# Reading side-chain swaps in an antibody against an MbtH-like protein

Target, a bacterial MbtH-like domain-containing protein: MASEDLQQDEVLFQVVVNHEEQYSIWPQHKLVPHGWSGVGTSGDKATCLEWIRKVWVDMRPLSVR

Starting antibody Fv: VH: QVQLQQPGAELVKPGASVKLSCKASGYNFIKSPMHWVKQRPGRGLEWIGRIEPALDDAKYNEKFKSKATLTVDKPSSTAYMQLSSLTSEDSAVYYCARTVFGRNTPLYYWGQGTTLTVSS VL: QAVVTQESALTTSPGETVTLTCRSSTGAITESDHANWVQEKPDHLFTGLIGGTSYRMPGVPARFSGSLIGDKAALTITGAQTEDEAIYFCALRLGLTLVFGGGTKLTVL

Here is the predicted structure of the unmutated complex.
Amino acid sequence: MASEDLQQDEVLFQVVVNHEEQYSIWPQHKLVPHGWSGVGTSGDKATCLEWIRKVWVDMRPLSVR
Amino acid sequence: QVQLQQPGAELVKPGASVKLSCKASGYNFIKSPMHWVKQRPGRGLEWIGRIEPALDDAKYNEKFKSKATLTVDKPSSTAYMQLSSLTSEDSAVYYCARTVFGRNTPLYYWGQGTTLTVSS
Amino acid sequence: QAVVTQESALTTSPGETVTLTCRSSTGAITESDHANWVQEKPDHLFTGLIGGTSYRMPGVPARFSGSLIGDKAALTITGAQTEDEAIYFCALRLGLTLVFGGGTKLTVL
């Protein structure tokens, strides 16, 4: 796939969180959507998803915990 | 009450290695990267690198890749920086500083710094 | 190798508005660079002031504000006070690295 040949580790993401402590990823260079904030972790997509896997162990919204 | 505790001083000989510690308390250690910063008198601040405790993954300033090694001990919530092949240029105050959860603020809380003196 | 540049020194007077700037050698600073501002006072007392370009840390006086102005990140002190005399560092997240500026010594006379 031609586009993947150019995506060496320069496509960066950030981990974002909402007020319910639910996590997602977002492109590092784009403005974070309203209601979400960066947590300070960035890397390629796999790195950010692995971070979420290790940190977000209680997936219930914060308000019901 | 976030606290980052560092030893106040270390005295070492040229050519040796040293391992500086930063013991964290008051927050979830794995949710926040730990940054390390060098300060020499009159020279400002230099970012050495950061470590992600959740991933045991470190990223370095290119200048420091052959000088510094960052590690963590998750059970004790302690970050370490090893500096190798010490010279007088390594004499400085070294700080740990952390990112705050839910903010893009990598230098929010600072340790008090460890003064490293490399002297014959 | 990215270089982050700040004014080396600025002088202001109590009650005046002063703006400190931070420039990147790699191009215009954007929100994604997450500009941070840190204050150093005597005895190596570091205080985080601004994160994420404009987020004022809890406990930081309202006279401190962060913004983007043109291609630069800026720290503005509206109504400077004598206790604001300090060294101010900016730091940018450039890719996966963090780069400090050289620091600005602010004198308030």

The site spans a helical face (T47, E50, W51, K54, V55), strand residues E21 and Y23, and loops that include L12, Q28 to H34, and W36 to G43. At the start, VH meets the helix and the stretch from G38 to T41, while VL meets L12, Q28, H29, S42 and G43.

Antibody residues carry the prefix VH or VL, and unprefixed residues belong to the target. Numbering is sequential along each chain. Every design is compared with the template, the best design so far. All structures and effects on binding here come from computation, not experiment.

## Design 1: VH E52Q + VH R103Q

Problem: VH E52 hydrogen-bonds to T41 and W51, and VH R103 shares a backbone hydrogen bond with G38. What happens when both become uncharged glutamine?

Solution: Predicted binding is essentially unchanged, and the template stays. VH Q52 bonds instead to the S42 backbone, while VH Q103 lies against V32 and bonds to its backbone. The new polar contacts may compensate for the old.

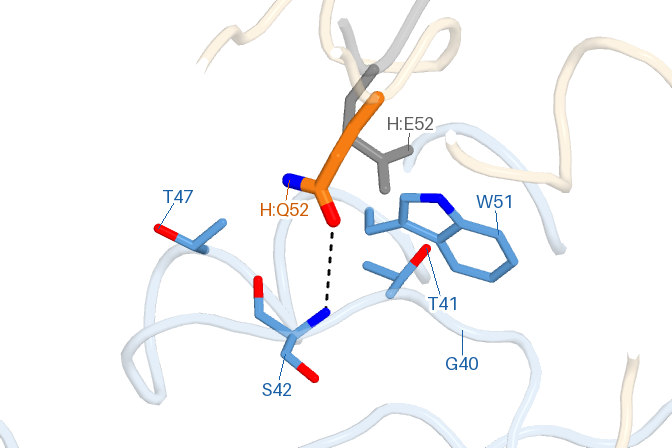
VH E52Q near T41, S42 and W51, with the old side chain gray, the new one orange and target residues blue. Throughout, dashed lines are the polar contacts of just the one model drawn; some don't hold up in repeat predictions, and the text doesn't count them.

## Design 2: VH R50K + VL S32V + VL R93A + VL G95Y

Problem: VH R50 grazes S42, VL S32 rests on H29, VL R93 rests on Q28, and the VL G95 backbone bonds to Q28. How do these four swaps fare?

Solution: They bring a predicted loss. VL V32 touches H29 and K30, VL Y95 reaches L12, VH K50 grazes G40, and VH K31 gains a salt bridge with E21. However, both Q28 contacts vanish and VL L96 leaves G43, which may outweigh the additions.

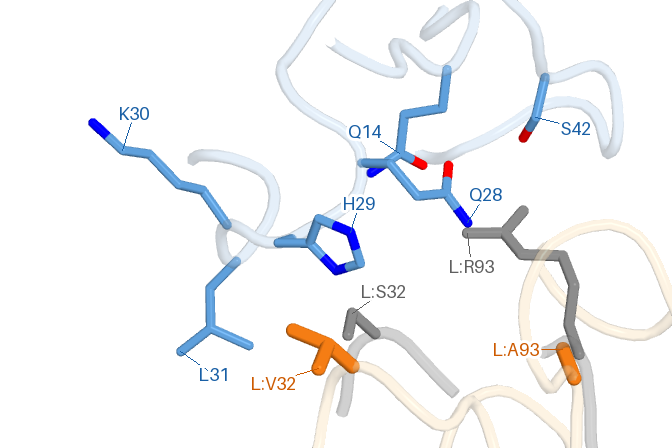
VL S32V + VL R93A near Q28, H29 and K30.

## Design 3: VH E52V + VH T99S + VH N104Y + VL Y55N

Problem: VH E52 bonds to T41 and W51. VH T99 brushes V39 and G40, VH N104 brushes Q14, G38 and G40, and VL Y55 has no steady contact. What should we expect?

Solution: The set is expected to hurt. VH Y104 packs against G38 with a backbone hydrogen bond, but VH V52 only skims its partners, VH S99 and VL N55 make no lasting contact, and VL L96 loses G43. Valine's side chain cannot hydrogen-bond, a plausible but unisolated cause.

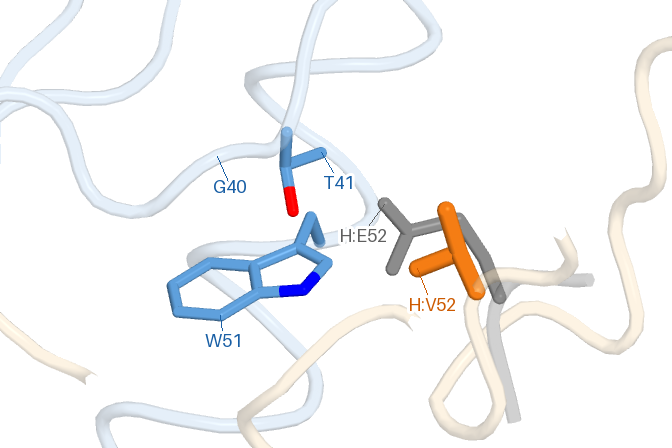
VH E52V beside G40, T41 and W51.

## Design 4: VH L55S + VL R93N

Problem: VH L55 sits against E50 and W51, and VL R93 against Q28. What do shorter, polar side chains do here?

Solution: The calculation strongly disfavors them and finds no reliable binding arrangement. Serine probably cannot cover the W51 ring as leucine does, and asparagine may fall short of Q28. Either could be responsible.

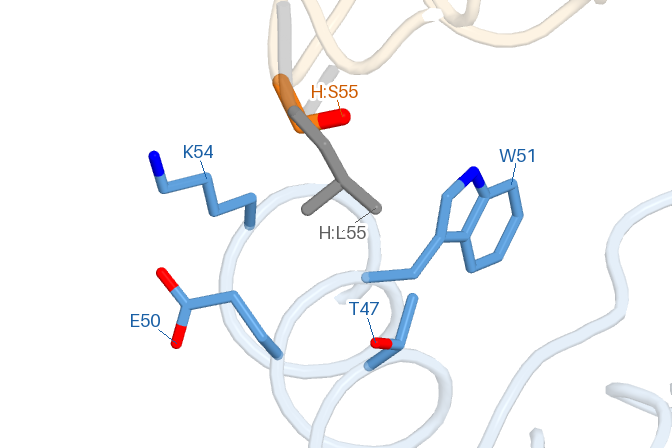
VH L55S laid onto the template's pose, near E50, W51 and K54.

## Design 5: VL L96Y

Problem: VL L96, in CDR-L3, nestles against L12, S42 and G43. How does an aromatic ring compare?

Solution: This single swap gives a predicted loss, and the antibody's placement becomes uncertain. The patch may suit leucine's shape better than a longer, rigid ring.

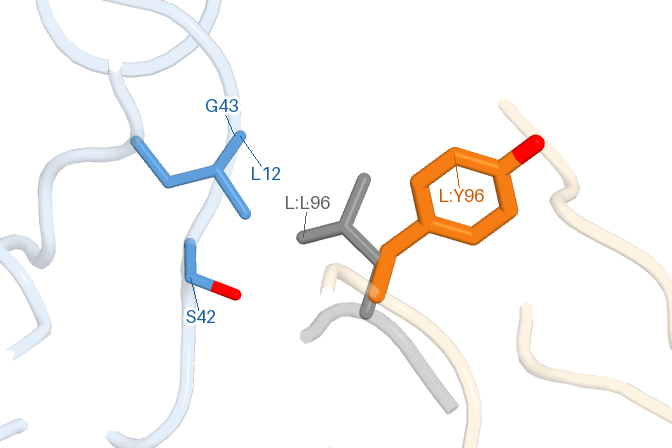
VL L96Y beside L12, S42 and G43.

## Design 6: VH E52A + VL L96I

Problem: Alanine replaces the hydrogen-bonding partner of T41 and W51, and isoleucine replaces its isomer against L12, S42 and G43. What is the net effect?

Solution: It is a large predicted loss, with no trustworthy pose. Alanine removes the polar group, and isoleucine branches closer to the backbone than leucine. Their shares cannot be separated.

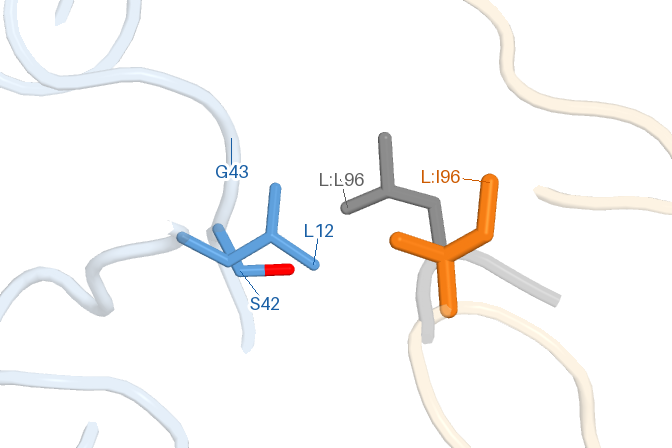
VL L96I beside L12, S42 and G43.

## Design 7: VH P33W

Problem: VH P33, in CDR-H1, lies against G40. How does tryptophan fare opposite a glycine?

Solution: It is expected to hurt badly, and no clear pose emerges. Glycine lets a partner come right up to the backbone, so compact proline probably fits where tryptophan cannot. Proline may also hold the loop in shape.

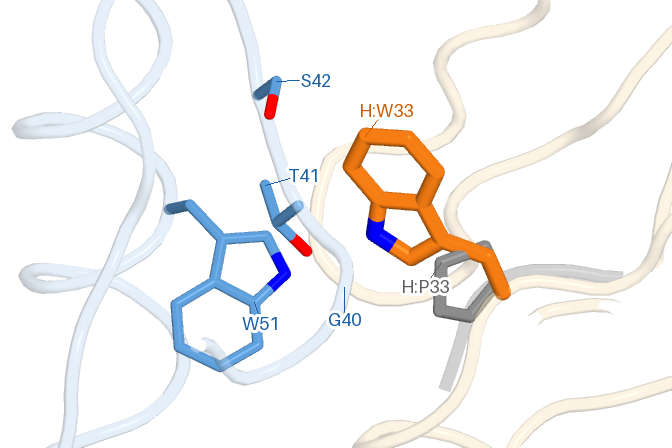
VH P33W laid onto the template's pose, near G40, T41 and W51.

## Design 8: VH K31F + VL L96T

Problem: VH K31 leans on V55, and VL L96 on L12, S42 and G43. What follows when one becomes more hydrophobic and the other more polar?

Solution: The pair is heavily disfavored by the calculation, leaving the complex ill-defined. Threonine is a third replacement for VL L96 in a losing design, consistent with a preference for leucine's shape. Phenylalanine may contribute too.

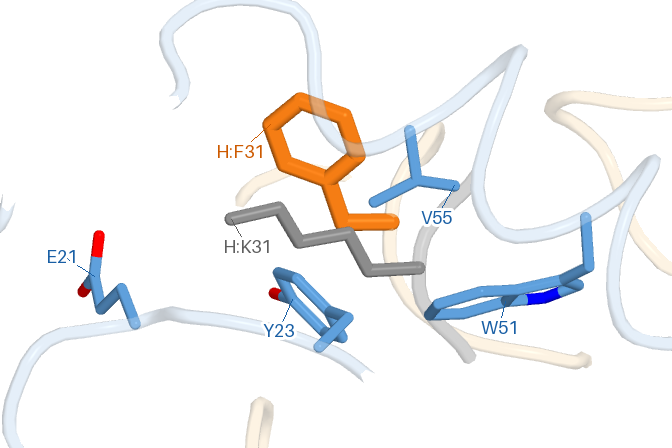
VH K31F near E21, Y23, W51 and V55.

## Design 9: VH E52W

Problem: VH E52 bonds to T41 and W51. What does a tryptophan facing the target's own tryptophan do?

Solution: A large predicted loss follows, without a dependable pose. The ring has no oxygen to accept hydrogen bonds and may crowd the site. Only glutamine, similar to glutamate in size and also polar, has appeared here without a predicted cost.

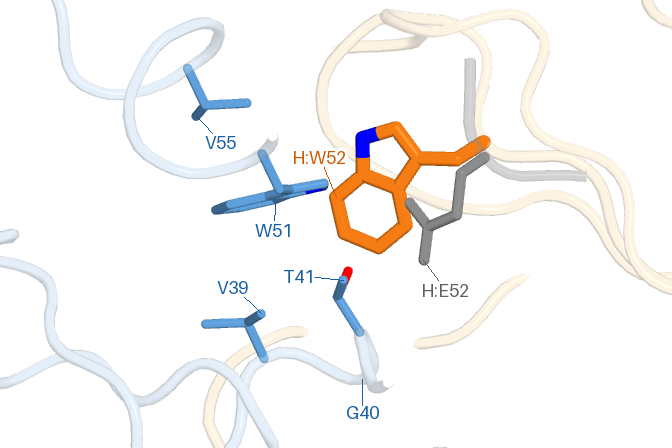
VH E52W laid onto the template's pose, near T41, W51 and V55.

## Design 10: VH L107E + VL L94Y

Problem: Neither VH L107 in CDR-H3 nor VL L94 in CDR-L3 steadily touches the target. Does swapping them matter?

Solution: The result is a predicted gain, and both swaps enter the template. Neither new residue makes steady contact, so their contacts do not explain it. An effect on loop shape is possible.

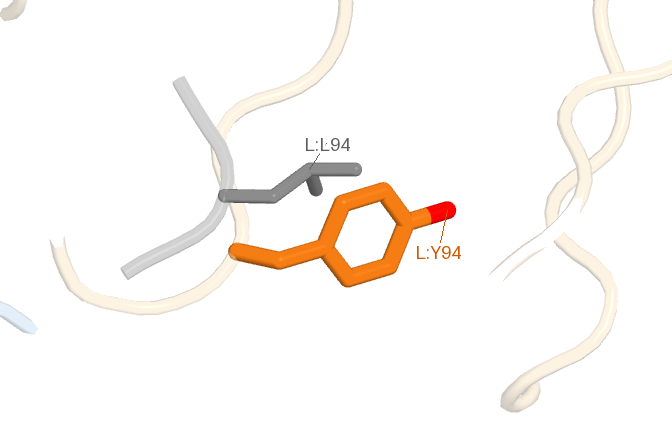
VL L94Y, with no target residue close enough to be drawn.

## Design 11: VH P33G + VH R50Y

Problem: VH P33 rests on G40, and VH R50 just reaches S42. How do glycine and tyrosine compare?

Solution: They are expected to hurt greatly, and the pose cannot be established. Glycine gives up proline's packing surface and rigidity. With design 7, this suggests a need for proline's particular shape, although tyrosine may share the blame.

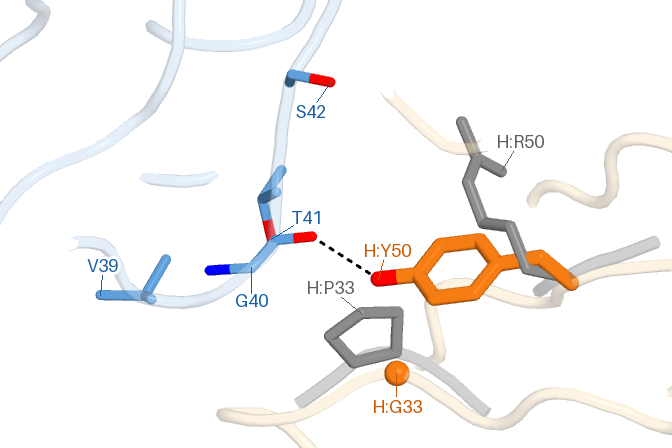
VH P33G + VH R50Y near G40, T41 and S42.

## Design 12: VH A54P + VL S54R

Problem: VH A54 lightly touches W51, K54 and V55, while VL S54 has no steady partner. What do proline and arginine change?

Solution: The calculation disfavors the pair. VH P54 packs against W51 and V55, VH R50 bonds to the S42 backbone, and VL R54 finds no partner. VH E52 loses its bond to W51, so proline may be displacing its neighbors in CDR-H2.

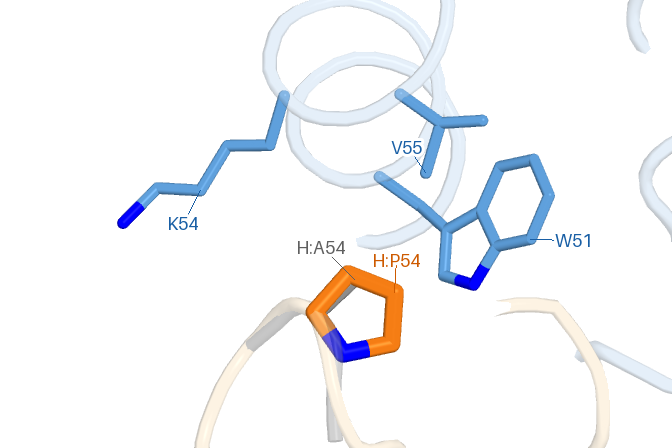
VH A54P beside W51, K54 and V55.

## Design 13: VH A54L + VH F101M

Problem: VH A54 skims W51, K54 and V55, and VH F101 skims Q14 and G38. What happens with leucine and methionine?

Solution: We get a predicted loss and a shifted pose. VH L54 meets W51 and K54, VH M101 meets G38 and V39, VH K31 gains W51, and VH L55 gains K54. Again VH E52 loses its W51 bond. Design 1 tolerated that, so the bond alone is an incomplete explanation, and extra bulk at VH 54 may disturb the wider fit.

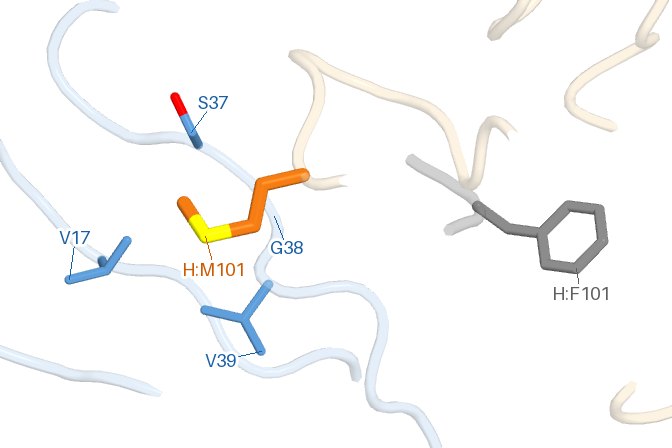
VH F101M near S37, G38 and V39, with the template laid onto the new pose.

## Design 14: VH D57T + VH T99P + VH N104Y + VL L98V

Problem: In the current template, VH N104 rests on S37 and bonds to the W36 backbone. VH D57, VH T99 and VL L98 lack steady contacts. How does this combination fare?

Solution: It is favored by the calculation, and all four swaps join the template. VH P99 packs against G40 and VH Y104 against L31, while VH T57 and VL V98 remain out of contact. VH G102 gains a backbone bond with G38, and VH R103 touches L31 and bonds to the V32 backbone. CDR-H3 seems better seated, though no single swap can be credited. VH N104Y also appeared in design 3, a predicted loss.

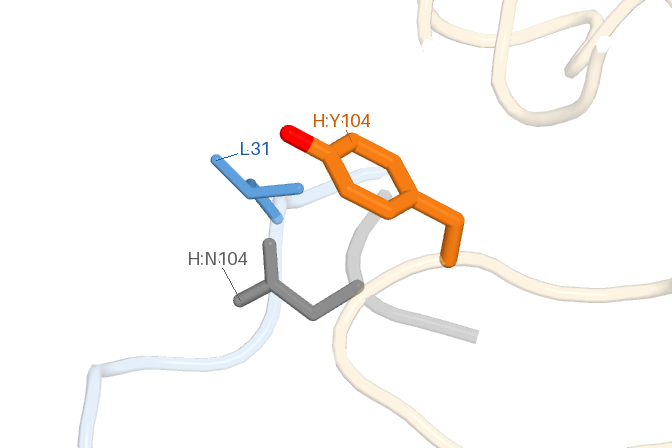
VH N104Y beside L31, with the template laid onto the new pose.

## Design 15: VH P33L + VH R50G + VH L55W + VL S32R

Problem: VH P33 contacts G40, VH R50 grazes S42, VH L55 covers E50 and W51, and VL S32 touches H29. What comes of enlarging three and removing the side chain of VH R50?

Solution: The predicted loss is large, and no convincing pose remains. Crowding at three close contacts is plausible, but the culprit is unknown.

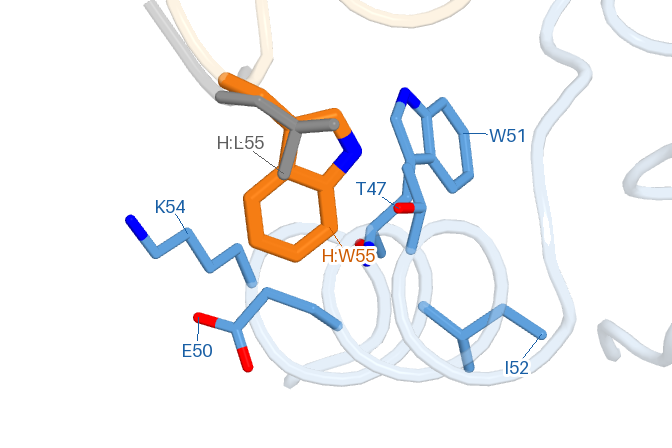
VH L55W laid onto the template's pose, near E50, W51 and K54.

## Design 16: VH F101P

Problem: VH F101 now lies across G38, V39 and G40. What does proline do in its place?

Solution: It is expected to help, and the template takes it up. VH P101 only brushes S37 and G38, but VH R103 gains a backbone-to-backbone bond with V32, and VL Y55 reaches L31. Proline probably sets CDR-H3 in a shape that lets other residues fit better.

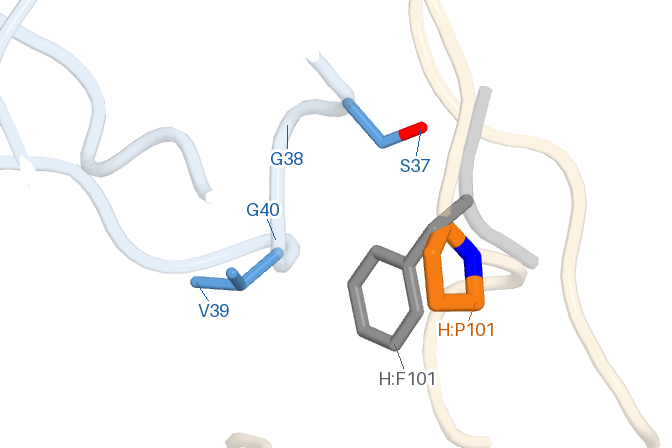
VH F101P beside S37, G38, V39 and G40.

## Design 17: VH A54Q + VH L55F + VL Y55W + VL R93L

Problem: VH A54 touches W51, VH L55 touches E50 and W51, VL Y55 touches L31, and VL R93 touches Q28. How do three larger side chains and a leucine fare?

Solution: They are strongly disfavored by the calculation, with no reliable pose, and the template stays. Added bulk against the helix or the change opposite Q28 could be the cause.

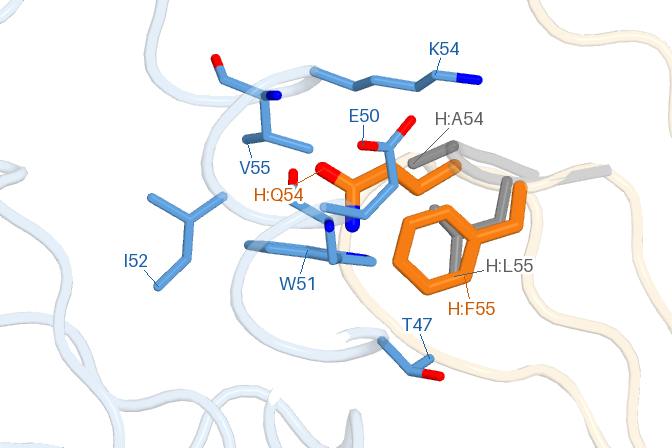
VH A54Q + VH L55F laid onto the template's pose, near E50, W51, K54 and V55.

## The resulting antibody

The best overall is design 16, a large predicted gain over the start with a confidently modelled interface. It carries VH D57T + VH T99P + VH F101P + VH N104Y + VH L107E + VL L94Y + VL L98V.

Final sequence: VH: QVQLQQPGAELVKPGASVKLSCKASGYNFIKSPMHWVKQRPGRGLEWIGRIEPALDTAKYNEKFKSKATLTVDKPSSTAYMQLSSLTSEDSAVYYCARPVPGRYTPEYYWGQGTTLTVSS VL: QAVVTQESALTTSPGETVTLTCRSSTGAITESDHANWVQEKPDHLFTGLIGGTSYRMPGVPARFSGSLIGDKAALTITGAQTEDEAIYFCALRYGLTVVFGGGTKLTVL

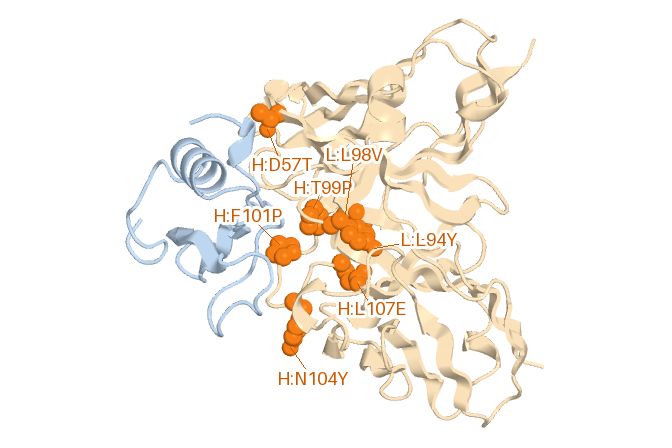
The final complex, with the target pale blue, the antibody pale orange and side chains that differ from the start as orange spheres.

## What this target wants

At the helix, the predictions favor a medium-sized polar residue at VH 52, with glutamate bonding to T41 and W51. Beside it they favor small VH A54 against W51 and aliphatic VH L55 over E50 and W51, with VH K31 on V55.

Along the glycine-rich stretch, they favor compact residues and backbone pairing. VH P33 and VH P99 meet G40, VH G102 bonds to G38, and VH P101 appears to shape the loop. This lets the long side chain of VH R103 lie along L31, V32 and H34, while that residue also bonds to the V32 backbone.

On the light chain, the favored design keeps VL L96 against L12, S42 and G43, VL R93 and VL G95 at Q28, VL S32 and VL H34 at H29, and aromatic VL Y55 on L31.

The predictions argue against tryptophan at VH 33 or VH 52 and tyrosine at VL 96. Less directly, since the swaps came in groups, they discourage nonpolar residues at VH 52, more bulk at VH 54, and replacing VH L55 or VL R93. They favor keeping the original anchors and adjusting the loops around them, especially CDR-H3.